# Side-chain mutations in a nanobody against an SNF2 family helicase

The site posed a mixed chemical problem: a nanobody had to cover leucine and phenylalanine side chains on a helical surface while accommodating charged residues and loop backbone beside them. The target was an SNF2 family protein, a superfamily II DNA/RNA helicase from Pseudomonadales, possibly represented here by a single domain. All structures and outcomes were computed, and none was confirmed by experiment.

Target sequence: MTVSAAESSSRNLLLRMKEGGFDFARIHAIDFYVVFPAQAPAQRAAQLFRGESLNTQVYLRANGSWYLQVSKVMHASHAEIDDFEHSLEALVLPFGGIADGWGVTQEPGTSCAESPGRF

Starting nanobody: QVQLVESGGGSVQAGGSLRLSCAASGYTFNIAAMGWFRQAPGKEREGVAALLTSDGTAYYADSVKGRFTVSLDNAKNTVYLQMNSLKPEDTALYYCAAVEVKYEGGGIDIKKLYWGQGTQVTVSA

This is the structural model for those sequences.
Amino acid sequence: MTVSAAESSSRNLLLRMKEGGFDFARIHAIDFYVVFPAQAPAQRAAQLFRGESLNTQVYLRANGSWYLQVSKVMHASHAEIDDFEHSLEALVLPFGGIADGWGVTQEPGTSCAESPGRF
Amino acid sequence: QVQLVESGGGSVQAGGSLRLSCAASGYTFNIAAMGWFRQAPGKEREGVAALLTSDGTAYYADSVKGRFTVSLDNAKNTVYLQMNSLKPEDTALYYCAAVEVKYEGGGIDIKKLYWGQGTQVTVSA
């Protein structure tokens, strides 16, 4: 089970990304995850994020939990990720959402490392 | 440019009450959410309570439900946290936070998170 522990968990993931050759100088699509007790609150929270710079997806994970994924193109810096994750948490908490980490999807042909784990 | 100033922290005995205030100033037009986070020594910062400024919809962390109430005075741009039945585990540095957004396409984009400096709450057994 992944619990949102942004600073320590994010530092560990960023270290693994560095060891795998991730290009921190460029912007990347970073996925932020929020877990909800049910589908309906996840969908209501997703309605907040219809702006052009954010992409959202509501889905059921294999573990039976409903997730909102919010994707933003940004630098993978500790400070920017921390700010965005806390902002997201404040906006989704009124819907019962709990921030559940972040990740970067490795593109085909990319030489950067991707976390195989879940948050 | 938003500045957040917290007040109301202090020391109380278990079972006591405190009311935290957070006054927002500057360009507050696009603040979509305000809330309270806390960080105890050796722990990660965690969300305590938050509300949407549009309609006042509020939520609370399970650990504080029924004991804490968050509210907003829009005329004063001030968010409050009423903390009742305080427990030693509520001891932490409490931060006010405000989320600035850009409105577009019938929704929002997150622009910036503002933090206050924090106010200490200490609850003695």
């Amino acid at each position: 089970m992944t619990v949102s522990a942004a600073e320590s968990s994010s530092r560990n993931l960023l270290l693994r990304m560095k060891e795998g050759g991730f290009d921190f100088a460029r912007i990347h699509a970073i996925d932020f995850y929020v877990v909800f007790p049910a589908q309906a609150p996840a969908q209501r929270a997703a309605q907040l994020f219809r702006g052009e710079s954010l992409n959202t997806q509501v889905y059921l994970r294999a573990n039976g939990s409903w997730y909102l994924q919010v994707s933003k193109v940004m630098h993978a810096s500790h400070a920017e990720i921390d700010d965005f994750e806390h902002s997201l948490e404040a906006l989704v908490l009124p819907f019962g959402g709990i921030a559940d980490g972040w990740g970067v999807t490795q593109e085909p042909g990319t030489s950067c490392a991707e976390s195989p784990g879940r948050f | 440019q938003v500045q957040l100033v917290e007040s109301g922290g202090g020391s109380v005995q278990a079972g006591g009450s405190l009311r935290l205030s957070c006054a927002a100033s500057g360009y507050t037009f696009n603040i979509a959410a305000m809330g309270w986070f806390r960080q105890a020594p050796g722990k990660e910062r965690e969300g305590v309570a938050a509300l949407l400024t549009s309609d006042g919809t509020a939520y609370y962390a399970d650990s504080v439900k029924g004991r804490f109430t968050v509210s907003l005075d829009n005329a004063k741009n001030t968010v409050y946290l009423q903390m009742n039945s305080l427990k030693p585990e509520d001891t932490a540095l409490y931060y006010c936070a405000a989320v600035e957004v850009k409105y577009e396409g019938g929704g929002i984009d997150i622009k910036k998170l503002y933090w206050g400096q924090g106010t200490q709450v200490t609850v003695s057994a």

Numbering ran sequentially along each chain, without an antibody numbering scheme. Each design carried one mutation relative to the incumbent, the best design up to that point.

## 1. L51->W

In the L51->W variant, predicted recognition of the target was greatly improved over the starting design. In CDR2, L51 had only grazed target P94, and the tryptophan made no persistent target contact. Elsewhere, binder G47 gained a backbone hydrogen bond to target E89, binder A50 met target A90, and binder D109 formed a salt bridge with target K72, although contacts with target G96 and S87 were lost. The larger ring may therefore have acted indirectly, by adjusting how the nanobody sat. This design became the incumbent.

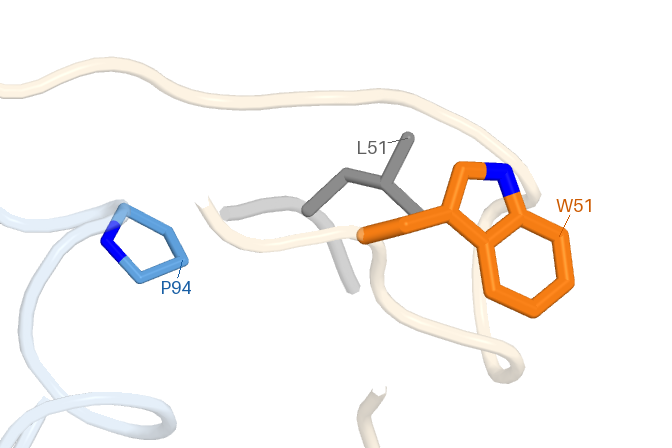
L51->W near target P94, with the old side chain in gray, the new one in orange and target residues in blue. Only one of the repeated predictions is pictured each time, with dashes for its possible hydrogen bonds; the text counts only contacts that most of the models share.

## 2. E104->V

E104->V was predicted to favor complex formation. The CDR3 glutamate had lain near the like charge of target E52, whereas valine rested against target R50. Binder D109 gave up a hydrogen bond to target S53, but gained a backbone hydrogen bond with target R50 and contact with target G51. Relief of repulsion and new nonpolar packing plausibly both contributed. The mutation was carried forward alongside W51.

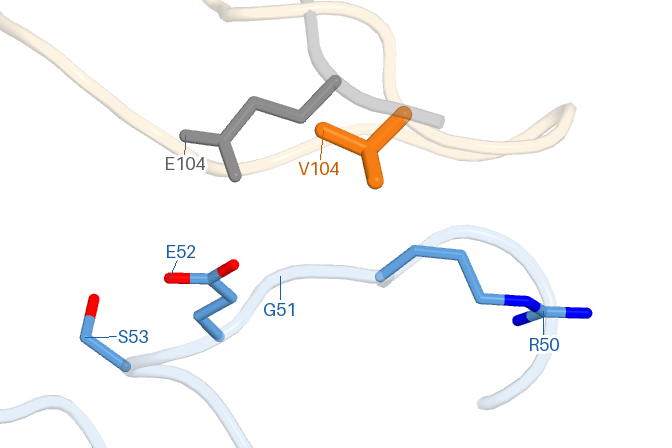
E104->V with target R50, G51, E52 and S53.

## 3. V99->T

V99->T probably gave a much weaker binder, according to the prediction. Both residues at this CDR3 position touched target S87, so the contacts did not explain the decline. Threonine replaces a methyl group with a hydroxyl, which may have been costly to bury. V99 was retained.

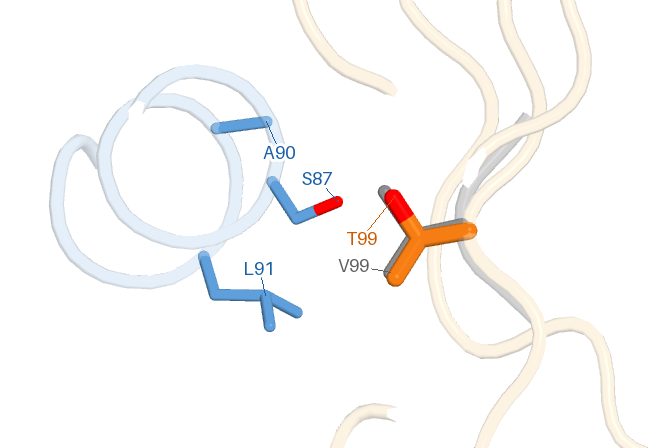
V99->T with target S87, A90 and L91.

## 4. K102->R

The K102->R mutant looked like a large step backward in predicted binding. The CDR3 lysine had no lasting target contact, and arginine merely brushed target E52. Framework F37 and CDR3 V99 gained packing on the target helix, but hydrogen bonds were lost between binder D109 and the target R50 backbone, and between binder W115 and target D83. The bulkier guanidinium group may have disturbed the loop, and the mutation was discarded.

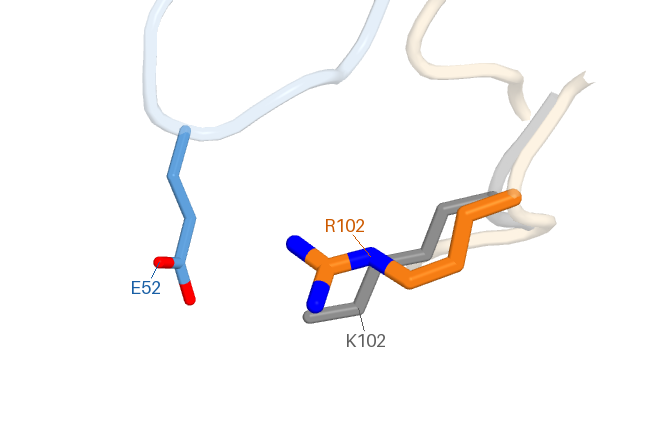
K102->R with target E52.

## 5. G105->A

G105->A was predicted to be strongly detrimental to binding relative to the incumbent. Glycine and alanine both made only marginal contact with target R50. Binder F37 and V99 gained helix contacts, but others to target A90 and L93 disappeared, as did the backbone bond from binder D109 to target R50. CDR3 may have needed a conformation accessible mainly to glycine, which was kept.

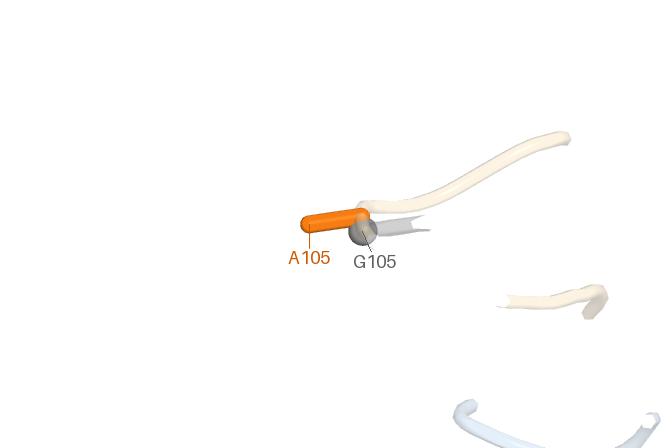
G105->A, with no target residue near enough to be drawn.

## 6. A33->V

Set against the incumbent, the A33->V variant showed inferior predicted binding. In CDR1, alanine had scarcely reached target L91, while valine pressed against both L91 and P94. The binding pose moved, however: binder F37 left target H86 for E89, A90 and L93, and binder G47 lost its hydrogen bond to target E89. The extra bulk apparently displaced the nanobody along the helix, so A33 stayed.

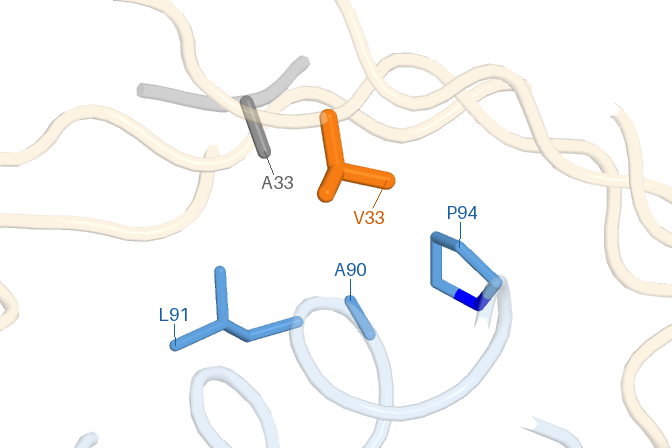
A33->V with target A90, L91 and P94.

## 7. V104->T

In the V104->T variant, predicted recognition of the target was far poorer than in the incumbent. Threonine lay against target E52 instead of R50. Binder I108 and D109 both lost their backbone bonds to target R50, bonding instead to the backbone of target G51 and E52, respectively, and D109 approached the negative charge of E52. Because valine also outperformed glutamate, a nonpolar side chain here seemed to help hold CDR3 in register. V104 remained.

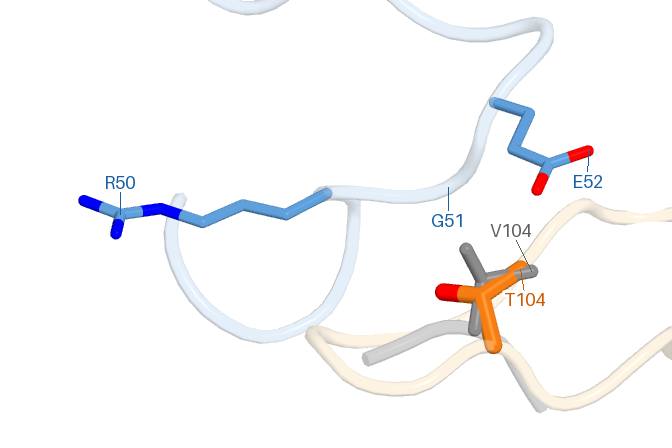
V104->T with target R50, G51 and E52.

## 8. V99->P

V99->P was predicted to disfavor complex formation severely. Valine had rested on target S87, but the proline variant could not be placed reliably on the target, leaving no contacts to interpret. Proline restricts the backbone and lacks an amide hydrogen, so it may have distorted the base of CDR3. The incumbent stood.

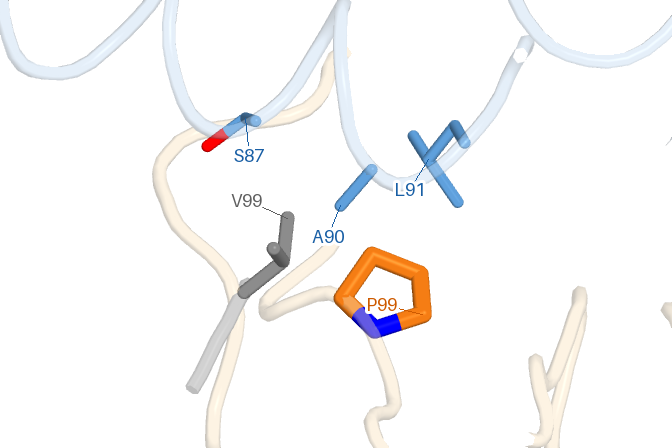
V99->P with target S87, A90 and L91.

## 9. I110->V

The prediction marked I110->V as probably a much worse binder. This CDR3 isoleucine had packed against target F49, F84, S87 and L91. Valine, one carbon shorter, kept only F84 among these, along with a backbone hydrogen bond to target K72. The backbone bond between binder D109 and target R50 was also lost. Isoleucine appeared to fill a largely hydrophobic pocket that valine could not, and it was retained.

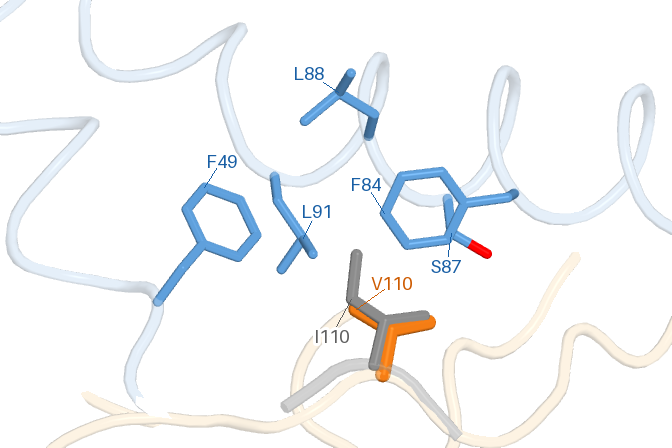
I110->V with target F49, F84, S87, L88 and L91.

## 10. Y59->N

The Y59->N mutant looked like an improvement in predicted binding. In CDR2, asparagine preserved the tyrosine's contacts with target L93 and P94 and added a hydrogen bond to the L93 backbone. Binder A33 settled against target A90 and L91, and binder F37 against target E89, while binder W115 lost its hydrogen bond to target D83. The smaller side chain may have allowed a closer approach to the helix. This design became the incumbent.

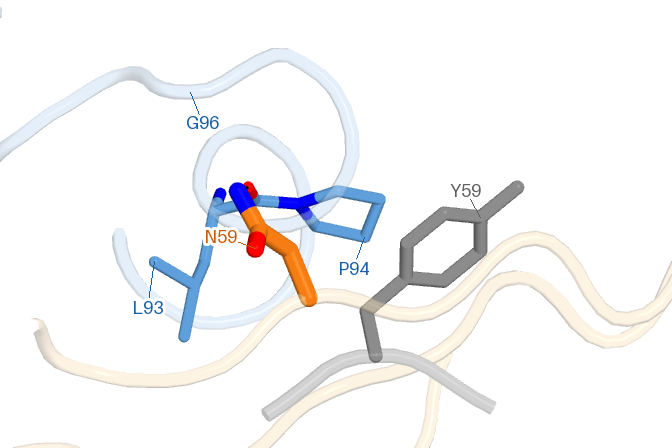
Y59->N with target L93, P94 and G96.

## 11. V99->I

V99->I was predicted to be neutral for binding relative to the incumbent. Isoleucine added target A90 to valine's contacts with S87 and L91, and framework E44 and R45 gained hydrogen bonds to the target. Binder A33 lost target A90, however, and binder L113 lost target H86, so the changes may have cancelled. Given the threonine and proline results, the position seemed to prefer a branched, nonpolar side chain. V99 was kept.

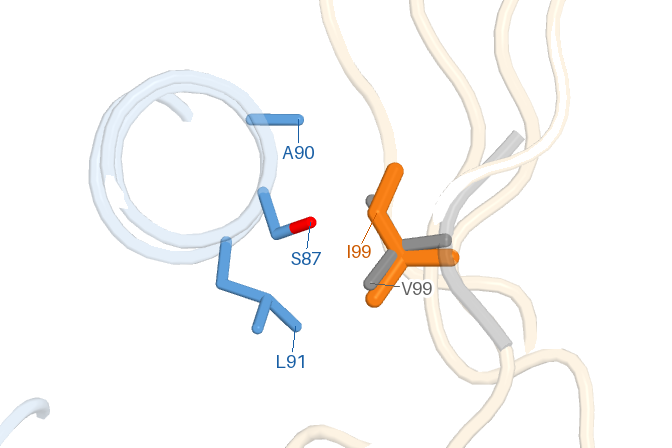
V99->I with target S87, A90 and L91.

## 12. L113->H

Compared with the incumbent, the L113->H variant had markedly inferior predicted binding. Histidine kept this CDR3 leucine's contacts with target D83 and H86 and added hydrogen bonds to target S87, including its backbone. Further along the interface, binder V104 and I108 lost their hold on target R50, and the salt bridge from binder D109 to target K72 broke. The local gains apparently came at the expense of the loop's placement, and L113 was retained.

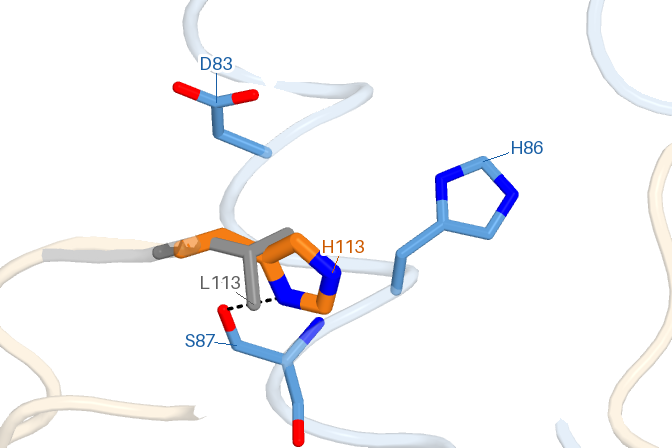
L113->H with target D83, H86 and S87.

## 13. D109->H

In the D109->H variant, predicted recognition of the target was poorer than in the incumbent. The CDR3 aspartate had contacted target G51 and paired with target K72, whereas histidine only skimmed target G51 and E52. Binder V104 and I108 also lost their contacts with target R50. The negative charge probably helped to anchor the loop, so D109 stayed.

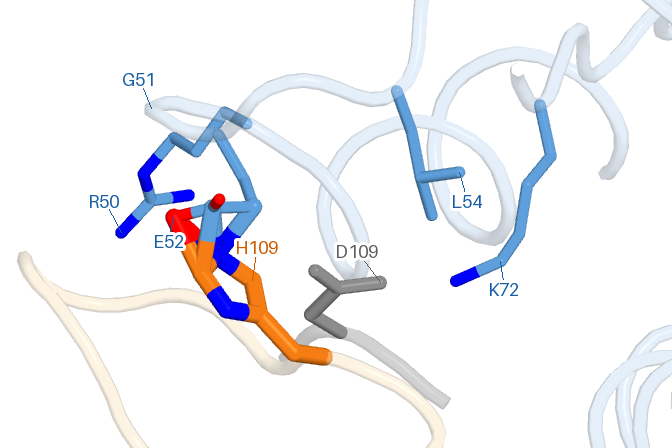
D109->H with target R50, G51, E52, L54 and K72.

## 14. N59->D

N59->D was predicted to leave complex formation essentially unaffected. Aspartate still lay against target L93 and P94, but lacked the amide donor and lost the hydrogen bond to the L93 backbone. This suggested that asparagine's advantage over tyrosine owed more to its smaller size than to that bond. N59 was kept.

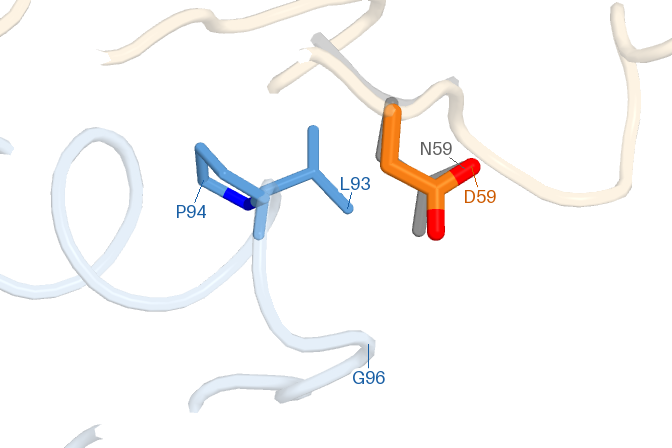
N59->D with target L93, P94 and G96.

## 15. A33->N

A33->N probably gave a far weaker binder, by prediction. Asparagine preserved the alanine's packing against target A90 and L91 and added a hydrogen bond to the A90 backbone, so the contacts alone did not account for the result. As valine also fared worse, space was probably limited here, and burying a polar amide may have added a further cost. The incumbent was unchanged.

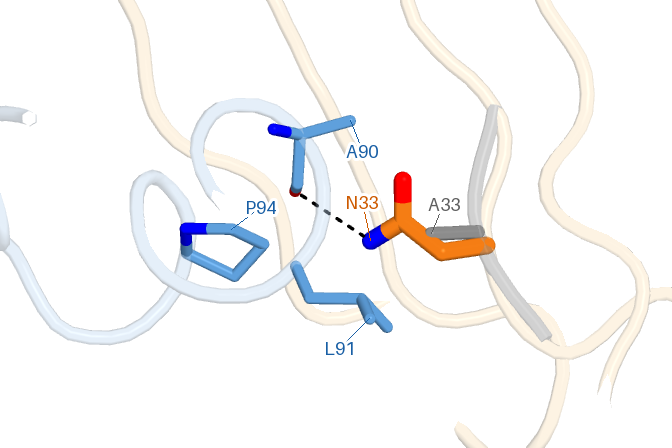
A33->N with target A90, L91 and P94.

## Final design and requirements of the site

Design 10, combining L51->W, E104->V and Y59->N, was the best overall. Its predicted binding was far better than that of the starting nanobody, and its interface was modelled with confidence.

Final nanobody: QVQLVESGGGSVQAGGSLRLSCAASGYTFNIAAMGWFRQAPGKEREGVAAWLTSDGTANYADSVKGRFTVSLDNAKNTVYLQMNSLKPEDTALYYCAAVEVKYVGGGIDIKKLYWGQGTQVTVSA

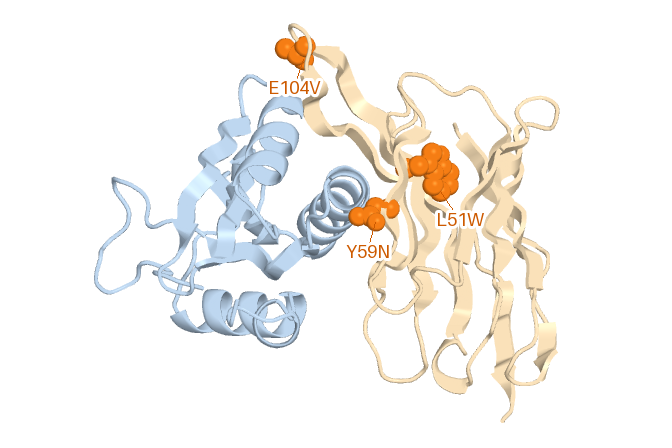
The final complex, with the target in pale blue, the binder in pale orange and side chains differing from the start as orange spheres.

The predictions favored nonpolar CDR3 side chains over the target's hydrophobic patch: a full-length isoleucine at binder position 110 against target F49, F84 and L91, valine or isoleucine at 99, and leucine at 113. At the adjacent target loop, they favored binder V104 against target R50, a flexible G105, and an acidic residue at 109 facing target K72. Binder I108, which was never varied, supplied backbone hydrogen bonds to target L48 and R50.

Along the target helix, the predictions favored a small alanine at binder position 33 and a compact asparagine or aspartate at 59, with binder F37, A50 and L52 providing further packing. Tryptophan at 51 and lysine at 102 were preferred despite lacking persistent target contacts. The changes to avoid were added bulk at 33, polar side chains at 99, 104 or 113, proline at 99, and mutations that loosened CDR3 from target R50 and K72, even when they created new hydrogen bonds.